# Engineering a Nanobody Against HybE

The target is the [NiFe]-hydrogenase assembly chaperone HybE from Burkholderiales.

Target sequence: MSQAQAVADRVQALEQRFAAIERERMAGLPFLHPGLRVQAIGVAPLAAEPAVLTGILLTPWFMNLVRLPLRPLDALAGLASGWAGVGLRVSRRIGQQPLDMLGGVEPGLGVFESASLFSPMGEFVDQAAAVAAALEVLHQLHRPTPAPTAPLPTPAAPSRRGFLMGRSAGVAR

Starting nanobody, numbered sequentially: QLQLVESGGGLVQAGGSMRLSCAASRNIPDWLSGWHRQAPGKQRELVAKIYKTAIIYADSVKGRFTISRDNTKNTVYLQMNSLKVEDTAVYYCAATLMESMGEYWGQGTQVTVSS

In silico complex, binder last:
């Protein structure tokens, strides 16, 4: 009913859908990190787009930036409202960063967009470490000025991009 | 839209072999794929899934079924050997795109094992 309650319900739906994906689709795969659980981090409306939630989705097999409408849209309604088609990329500005985001859809959740930060999650020893990394990324994305020199993982981590992560333009931060 | 097309089903005698194929309609660089089956009156169950070098089989098919993938053809296969009557089911190809977690299903192909 209230906007705050609508946001909380939407965040819970996001977490529940991906927890179900873990149980239904990912179970038994060896790269699934046994010490991590699905958790949305800082998923909230931005001032410029109060009907859009943005934040990080942390799972046992990836950490992604996510963008989704406060009210669920099916694939056709999503296209009509300017959301990327499933499997198609779109450029979005999140804080100071232009990011390529990939369109997706899930039953009960509707359309959403995502950008990979980590995949797989083996570098994190536990949930607290993964949450700390997510919060650091959010701080860098939402700061009005550039972040301090602390290392920031680059958005990108499909296995085909492992070379790029080791050679990110000679700049580690 | 991504489409998955199964082929290779049909009638086979117990102890026989059959190979199922599932072709994706376009190149998919990073996908979790697999096979599920549903016998009459039963819930759909996992048969096998594959992602890169990781493979999981249902206990009921281990040692008899082999899942494999040809990335140049965007195709996943299920080789079914030593078939039993209880393997009779509609077999579905499923894929999850790992970047979006989008899930896709084929239409299913009937496999009937006669005694």
């Amino acid at each position: 009913m209230s906007q705050a309650q609508a946001v909380a319900d939407r965040v819970q739906a996001l977490e529940q859908r991906f927890a179900a994906i873990e149980r239904e689709r990912m179970a038994g795969l060896p790269f699934l990190h046994p010490g991590l659980r699905v958790q949305a981090i800082g998923v909230a409306p931005l001032a410029a787009e109060p009907a859009v939630l943005t934040g990080i989705l942390l799972t046992p097999w990836f950490m992604n930036l996510v963008r989704l409408p406060l009210r669920p849209l099916d694939a056709l309604a999503g296209l009509a409202s300017g959301w990327a088609g499933v499997g198609l990329r779109v450029s979005r500005r999140i804080g100071q960063q232009p990011l390529d985001m990939l369109g997706g859809v899930e039953p009960g959740l509707g359309v959403f967009e995502s950008a990979s930060l980590f995949s797989p999650m083996g570098e994190f020893v536990d949930q607290a470490a993964a949450v700390a990394a997510a919060l650091e990324v959010l701080h860098q994305l939402h700061r009005p000025t550039p972040a301090p020199t602390a290392p920031l993982p680059t958005p990108a981590a499909p296995s085909r991009r492992g070379f790029l992560m080791g050679r990110s333009a000679g700049v580690a931060r | 839209q991504l489409q998955l097309v199964e082929s290779g089903g049909g009638l086979v005698q117990a102890g026989g072999s059959m190979r199922l194929s599932c072709a994706a309609s376009r190149n998919i660089p990073d996908w979790l794929s697999g096979w599920h089956r549903q016998a009459p009156g039963k819930q759909r169950e996992l048969v096998a899934k594959i992602y890169k070098t990781a493979i999981i089989y249902a206990d009921s098919v281990k040692g008899r079924f082999t899942i494999s993938r040809d990335n140049t053809k965007n195709t996943v296969y299920l080789q079914m050997n030593s078939l039993k009557v209880e393997d009779t089911a509609v077999y579905y190809c499923a894929a999850t795109l790992m970047e979006s977690m989008g899930e896709y299903w084929g239409q299913g192909t009937q496999v009937t094992v006669s005694s």

None of these binders has been made or tested; all structures and binding effects are predictions.

## Mutant 1

Three binder residues change: lysine 49 to valine, methionine 98 to phenylalanine and glycine 102 to tryptophan. Lys49, in CDR2, hydrogen-bonds to the backbone of target Arg25 and Ala27. In CDR3, Met98 rests on target Met26, and Gly102 only grazes the surface.

With these changes, interaction is predicted to be disfavoured, so the starting design remains the template, the best design so far. The mutant cannot be placed reliably on HybE. Lost hydrogen bonds or added bulk could be responsible.

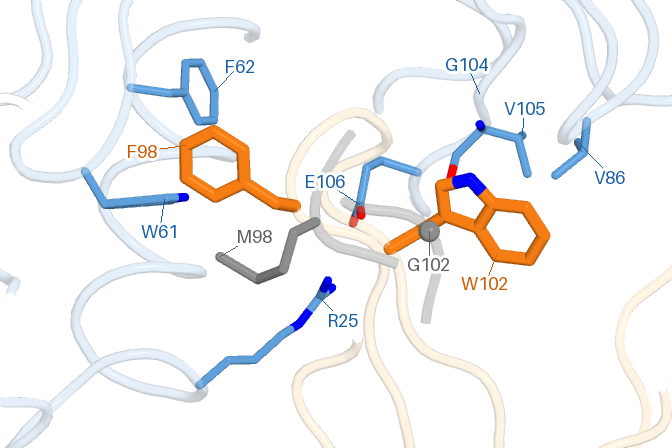
Methionine 98 to phenylalanine and glycine 102 to tryptophan, overlaid on the template pose, with old side chains gray, new ones orange and target residues, including Arg25, Trp61 and Glu106, blue. Only one of the repeated predictions is pictured each time, with dashes for its possible hydrogen bonds; a bond that most other predictions lack is treated as absent in the text.

## Mutant 2

The change is serine 33 to methionine, at a CDR1 position without persistent target contact.

With methionine in place, predicted engagement is worse than the template's, and the change is dropped. No dependable binding mode emerges, and the contacts do not explain why.

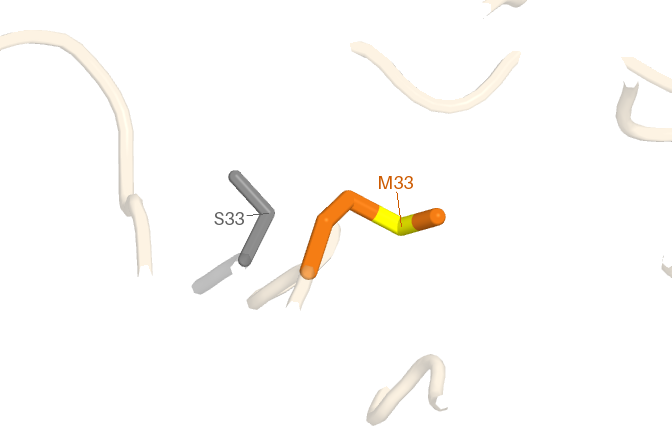
Serine 33 to methionine, with no target residue near enough to draw.

## Mutant 3

This mutant combines leucine 32 to proline, isoleucine 56 to leucine and serine 100 to leucine, one in each CDR. Leu32 touches target Arg25 and Leu29, Ile56 target Gly28 and Leu29, and Ser100 target Leu102.

The combination appears detrimental to predicted binding and is discarded. Its placement is uncertain. Proline might distort CDR1, but its effect is not isolated.

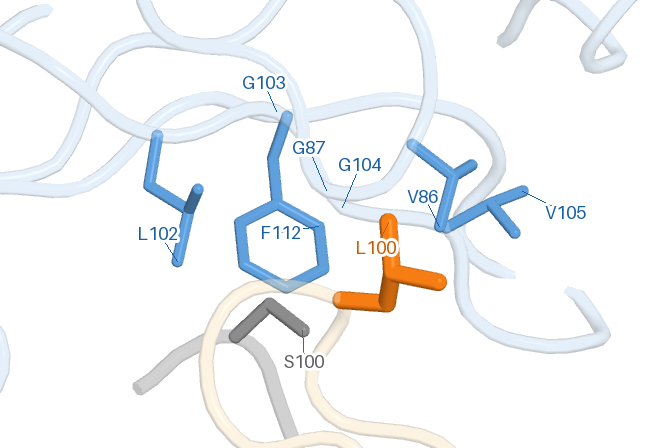
Serine 100 to leucine, overlaid on the template pose near target Leu102, Gly103 and Phe112.

## Mutant 4

Isoleucine 56 to leucine is now tried alone, where CDR2 meets target Gly28 and Leu29.

Interaction is predicted to be favoured, and this mutant becomes the template. Leu56 touches target Gly28, while binder Ala54 gains target Phe31 and binder Glu99 gains target Ser116. Binder Lys49 loses its bond to target Ala27. Moving the side-chain branch may let the nanobody settle differently, and mutant 3 probably suffers from its other changes.

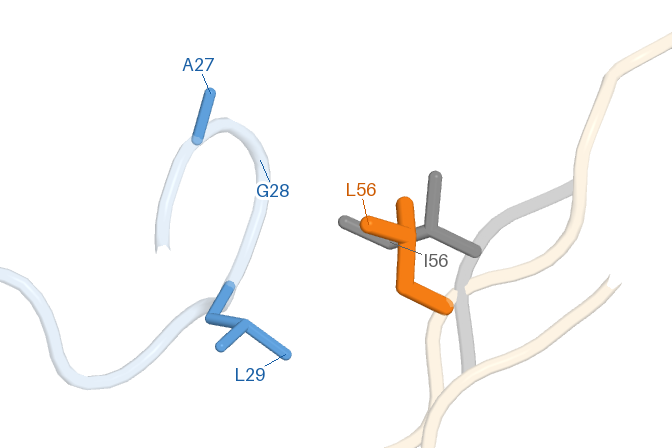
Isoleucine 56 to leucine beside target Ala27, Gly28 and Leu29.

## Mutant 5

CDR3 receives threonine 96 to alanine, glutamate 99 to serine and serine 100 to threonine. Thr96 brushes target Arg25, and Ser100 touches target Leu102 and Phe112. Glu99 forms a salt bridge with target Arg89, packs against Leu102, and hydrogen-bonds to Asn64, Ser114 and Ser116.

In the model, the target is engaged far worse than by the template, which stays. No trustworthy complex results. Shortening residue 99 may sacrifice packing, or branching at 100 may crowd the target's strands.

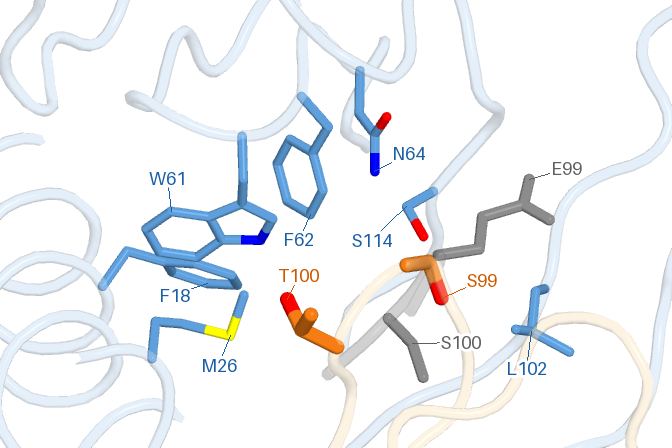
Glutamate 99 to serine and serine 100 to threonine, overlaid on the template pose near target Asn64, Leu102 and Ser114.

## Mutant 6

Lysine 49 to asparagine replaces the CDR2 side chain that hydrogen-bonds to the backbone of target Arg25.

The change appears highly detrimental to predicted binding, and lysine stays. The mutant's orientation is unresolved. Asparagine can donate hydrogen bonds but, like valine in mutant 1, probably lacks the reach.

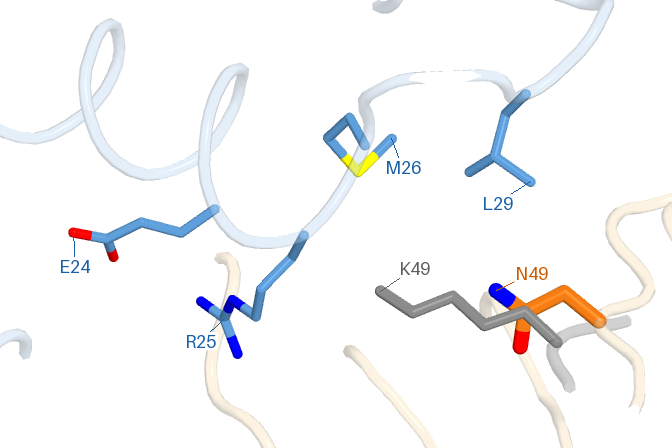
Lysine 49 to asparagine near target Glu24, Arg25 and Leu29.

## Mutant 7

Methionine 98 to phenylalanine returns alone. In the template, Met98 lies against target Met26 and Phe31.

Interaction is expected to be strongly disfavoured, so methionine stays. The model finds no convincing fit. A rigid ring may not enter a space that accommodates flexible methionine.

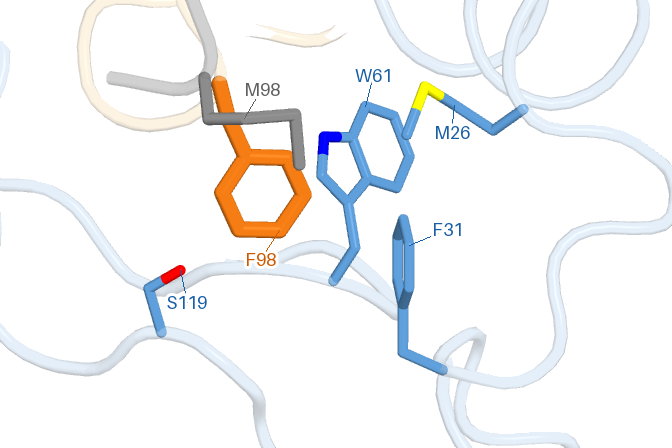
Methionine 98 to phenylalanine among target Met26, Phe31 and Trp61.

## Mutant 8

Alanine 54 to tyrosine enlarges a CDR2 residue touching target Pro30 and Phe31.

With tyrosine in place, modelled engagement is better, giving a new template. Tyr54 keeps both partners, and its ring plausibly covers more of them, since aromatic faces suit both proline and phenylalanine. Elsewhere, binder Leu97 gains target Leu102, and binder Met98 leaves target Met26.

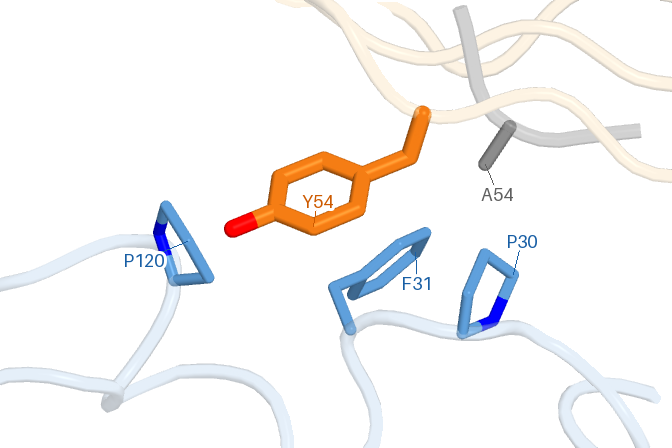
Alanine 54 to tyrosine beside target Pro30, Phe31 and Pro120.

## Mutant 9

Leucine 32 to phenylalanine enlarges a CDR1 residue resting on target Leu29.

The change appears severely detrimental to computed binding and is dropped. Its contacts cannot be assigned with confidence, but the space beside this target loop may be too tight for a ring.

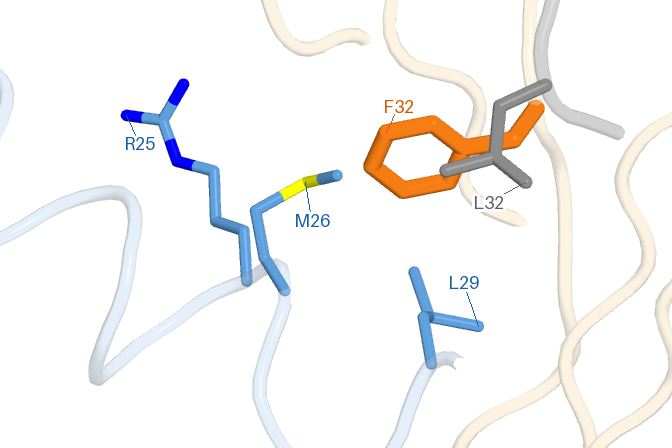
Leucine 32 to phenylalanine near target Arg25, Met26 and Leu29.

## Mutant 10

Glutamate 99 to glutamine accompanies glycine 102 to alanine. Binder Glu99 pairs with target Arg89 and contacts Asn64, Leu102 and Ser114 through Ser116; binder Gly102 has no lasting partner.

Interaction is predicted to be favoured, and both changes enter the template. Gln99 loses the salt bridge and target Ser116, but keeps its backbone bonds and adds a hydrogen bond to the backbone of target Ser114. Ala102 grazes target Val86, and binder Tyr54 reaches target Pro120. Length and hydrogen bonding may matter more than charge at 99, although either change could supply the gain.

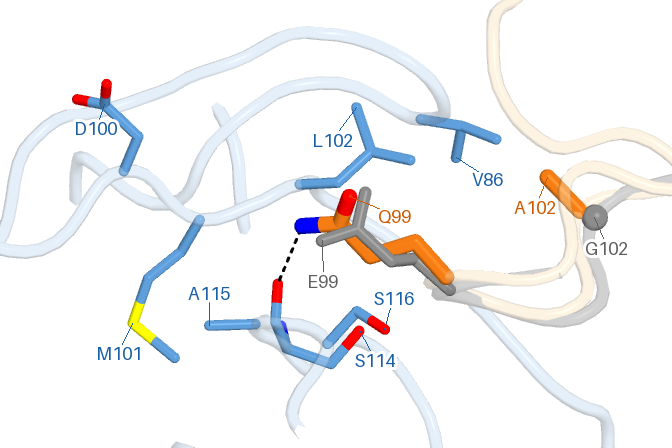
Glutamate 99 to glutamine and glycine 102 to alanine, with target Val86, Leu102 and Ser114.

## Mutant 11

Serine 100 to asparagine alters a residue that touches target Leu102 and hydrogen-bonds to the backbone of target Gly103.

With asparagine in place, predicted engagement roughly matches that of the template, which stays. Asn100 preserves both contacts and adds target Phe112. Binder Arg26 loses a hydrogen bond to target Gly87, perhaps offsetting this.

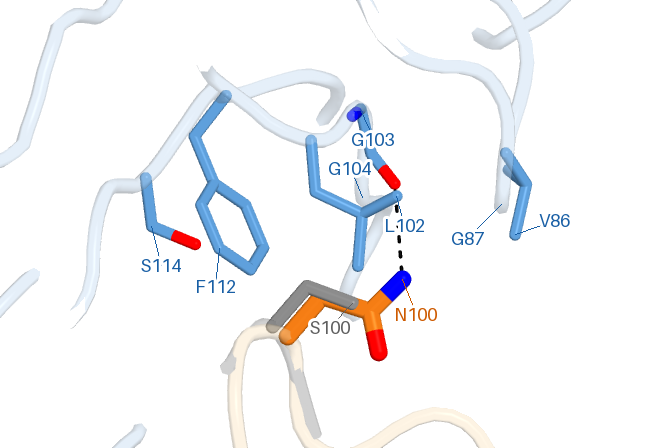
Serine 100 to asparagine near target Leu102, Gly103 and Phe112.

## Mutant 12

Isoleucine 55 to threonine affects a CDR2 residue that only skims target Pro30.

The change appears inconsequential for predicted binding and is not kept. Thr55 is equally peripheral, which probably explains the tolerance, although binder Tyr54 loses target Pro120.

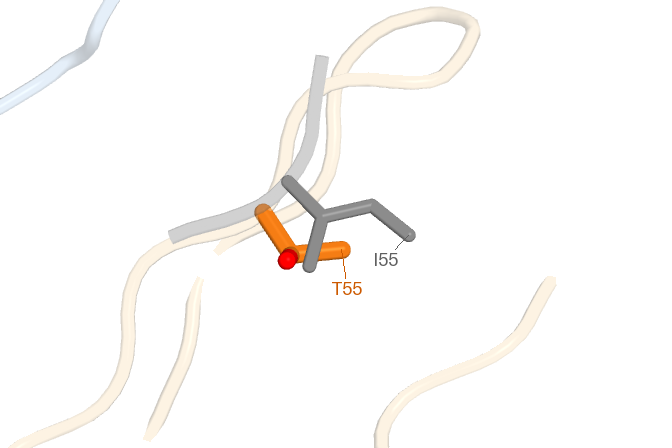
Isoleucine 55 to threonine, with no target residue close enough to show.

## Mutant 13

The changes are proline 29 to valine, threonine 96 to isoleucine and serine 100 to asparagine. Binder Pro29 and Thr96 lack stable contacts, while Ser100 meets target Leu102 and Gly103.

Interaction is expected to be favoured, and all three join the template. Val29 still has no steady partner, Ile96 packs against target Arg25, and Asn100 adds target Gly104 and Phe112. Since asparagine alone is neutral, isoleucine lying along arginine's hydrocarbon stem is a plausible cause, though an indirect effect of Val29 remains possible.

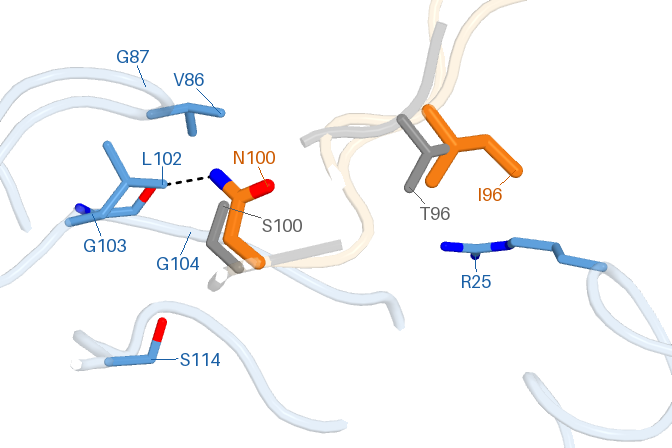
Serine 100 to asparagine and threonine 96 to isoleucine, with target Arg25, Leu102 and Gly104.

## Mutant 14

Next come leucine 56 to lysine, leucine 97 to phenylalanine and asparagine 100 to threonine. Leu56 touches target Gly28 and Leu29. Leu97 and Asn100 meet target Leu102, and Asn100 also bonds to the backbone of target Gly103.

With these in place, modelled engagement is far worse, and the template stands. All three keep their packing partners, but Thr100 lacks the hydrogen bond. That loss, bulk at 97 or a charge beside a nonpolar loop could each contribute.

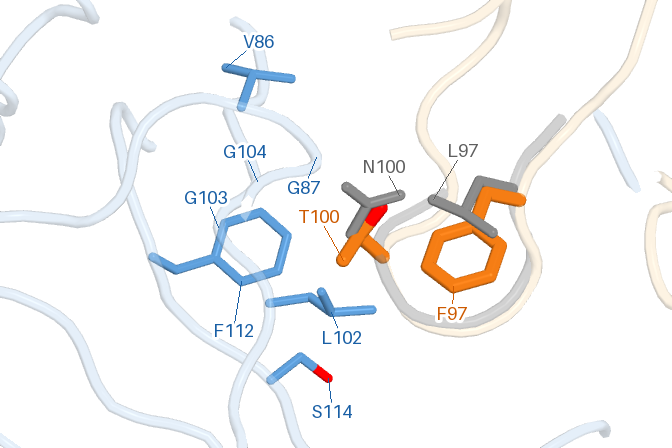
Asparagine 100 to threonine and leucine 97 to phenylalanine near target Leu102, Gly103 and Phe112.

## Mutant 15

This mutant combines leucine 32 to valine, leucine 97 to histidine and methionine 101 to glycine. Leu32 touches target Met26 and Leu29, and Leu97 target Leu102. Met101 nestles among target Phe18, Ile21, Met26, Trp61 and Phe62.

The combination appears beneficial to predicted binding and becomes the template. Val32 touches target Leu29 and Phe31, and His97 retains target Leu102. Gly101 keeps only the backbone bond to target Arg25, while binder Met98 gains one to target Trp61. Losing so much hydrophobic packing is usually costly. Glycine may let CDR3 settle better, or the other changes may compensate.

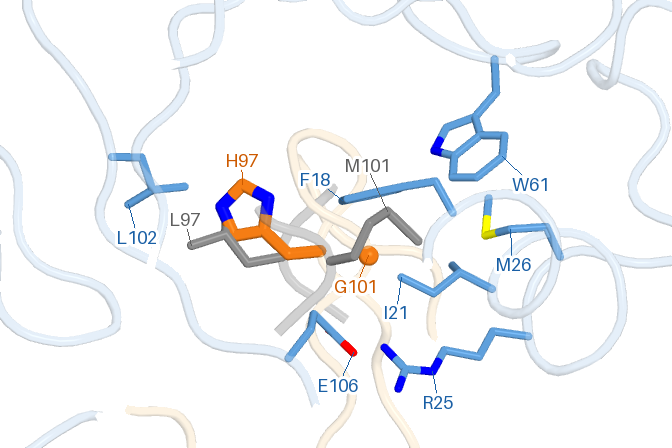
Methionine 101 to glycine and leucine 97 to histidine, with target Phe18, Arg25, Trp61 and Leu102.

## Mutant 16

Isoleucine 55 to threonine is tried on this template, where Ile55 still just brushes target Pro30.

Interaction is predicted to be essentially unaffected, and isoleucine stays. Threonine makes the same glancing contact, again suggesting a position at the interface's edge.

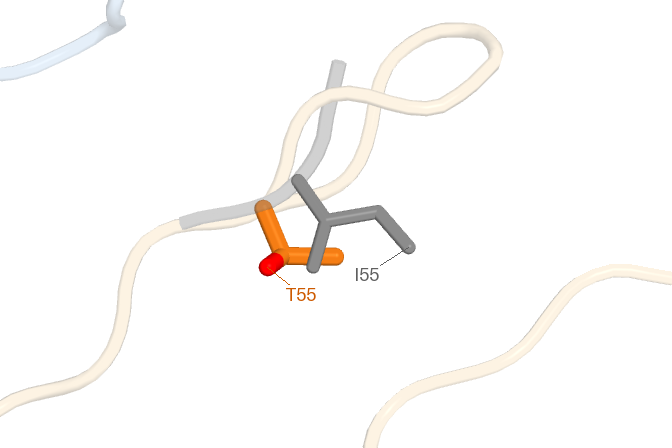
Isoleucine 55 to threonine, with no target residue within drawing range.

## The final design and what HybE favours

Mutant 15 is the best design, with a confidently modelled interface and far better predicted binding than the start.

Final sequence: QLQLVESGGGLVQAGGSMRLSCAASRNIVDWVSGWHRQAPGKQRELVAKIYKTYILYADSVKGRFTISRDNTKNTVYLQMNSLKVEDTAVYYCAAIHMQNGAEYWGQGTQVTVSS

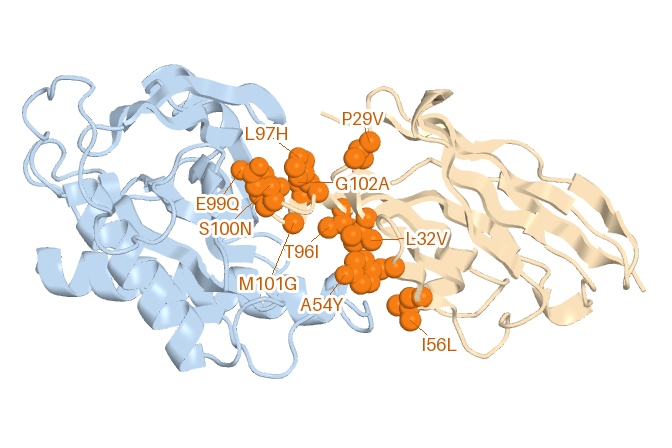
The final complex, with HybE pale blue, the nanobody pale orange and side chains that differ from the start as orange spheres.

Along the target loop from Gly28 to Phe31, the predictions favour aliphatic binder residues at 32 and 56 and aromatic ones at 51 and 54. Target Arg25 is best met by a long hydrogen-bond donor, binder Lys49, supported by nonpolar Ile96, the Gly101 backbone and a salt bridge from Glu103.

In CDR3, they favour flexible Met98 against target Phe31 and Trp61, a long polar residue at 99 bonding to target Asn64 and Ser114, and serine or asparagine at 100. Charge at 99 and a side chain at 101 seem dispensable in the combinations tried, and 55 tolerates threonine.

The predictions argue most clearly against shortening Lys49, placing phenylalanine at 32 or 98, and placing methionine at 33. Threonine or leucine at 100 and lysine at 56 are also suspect, although each occurs only alongside other changes.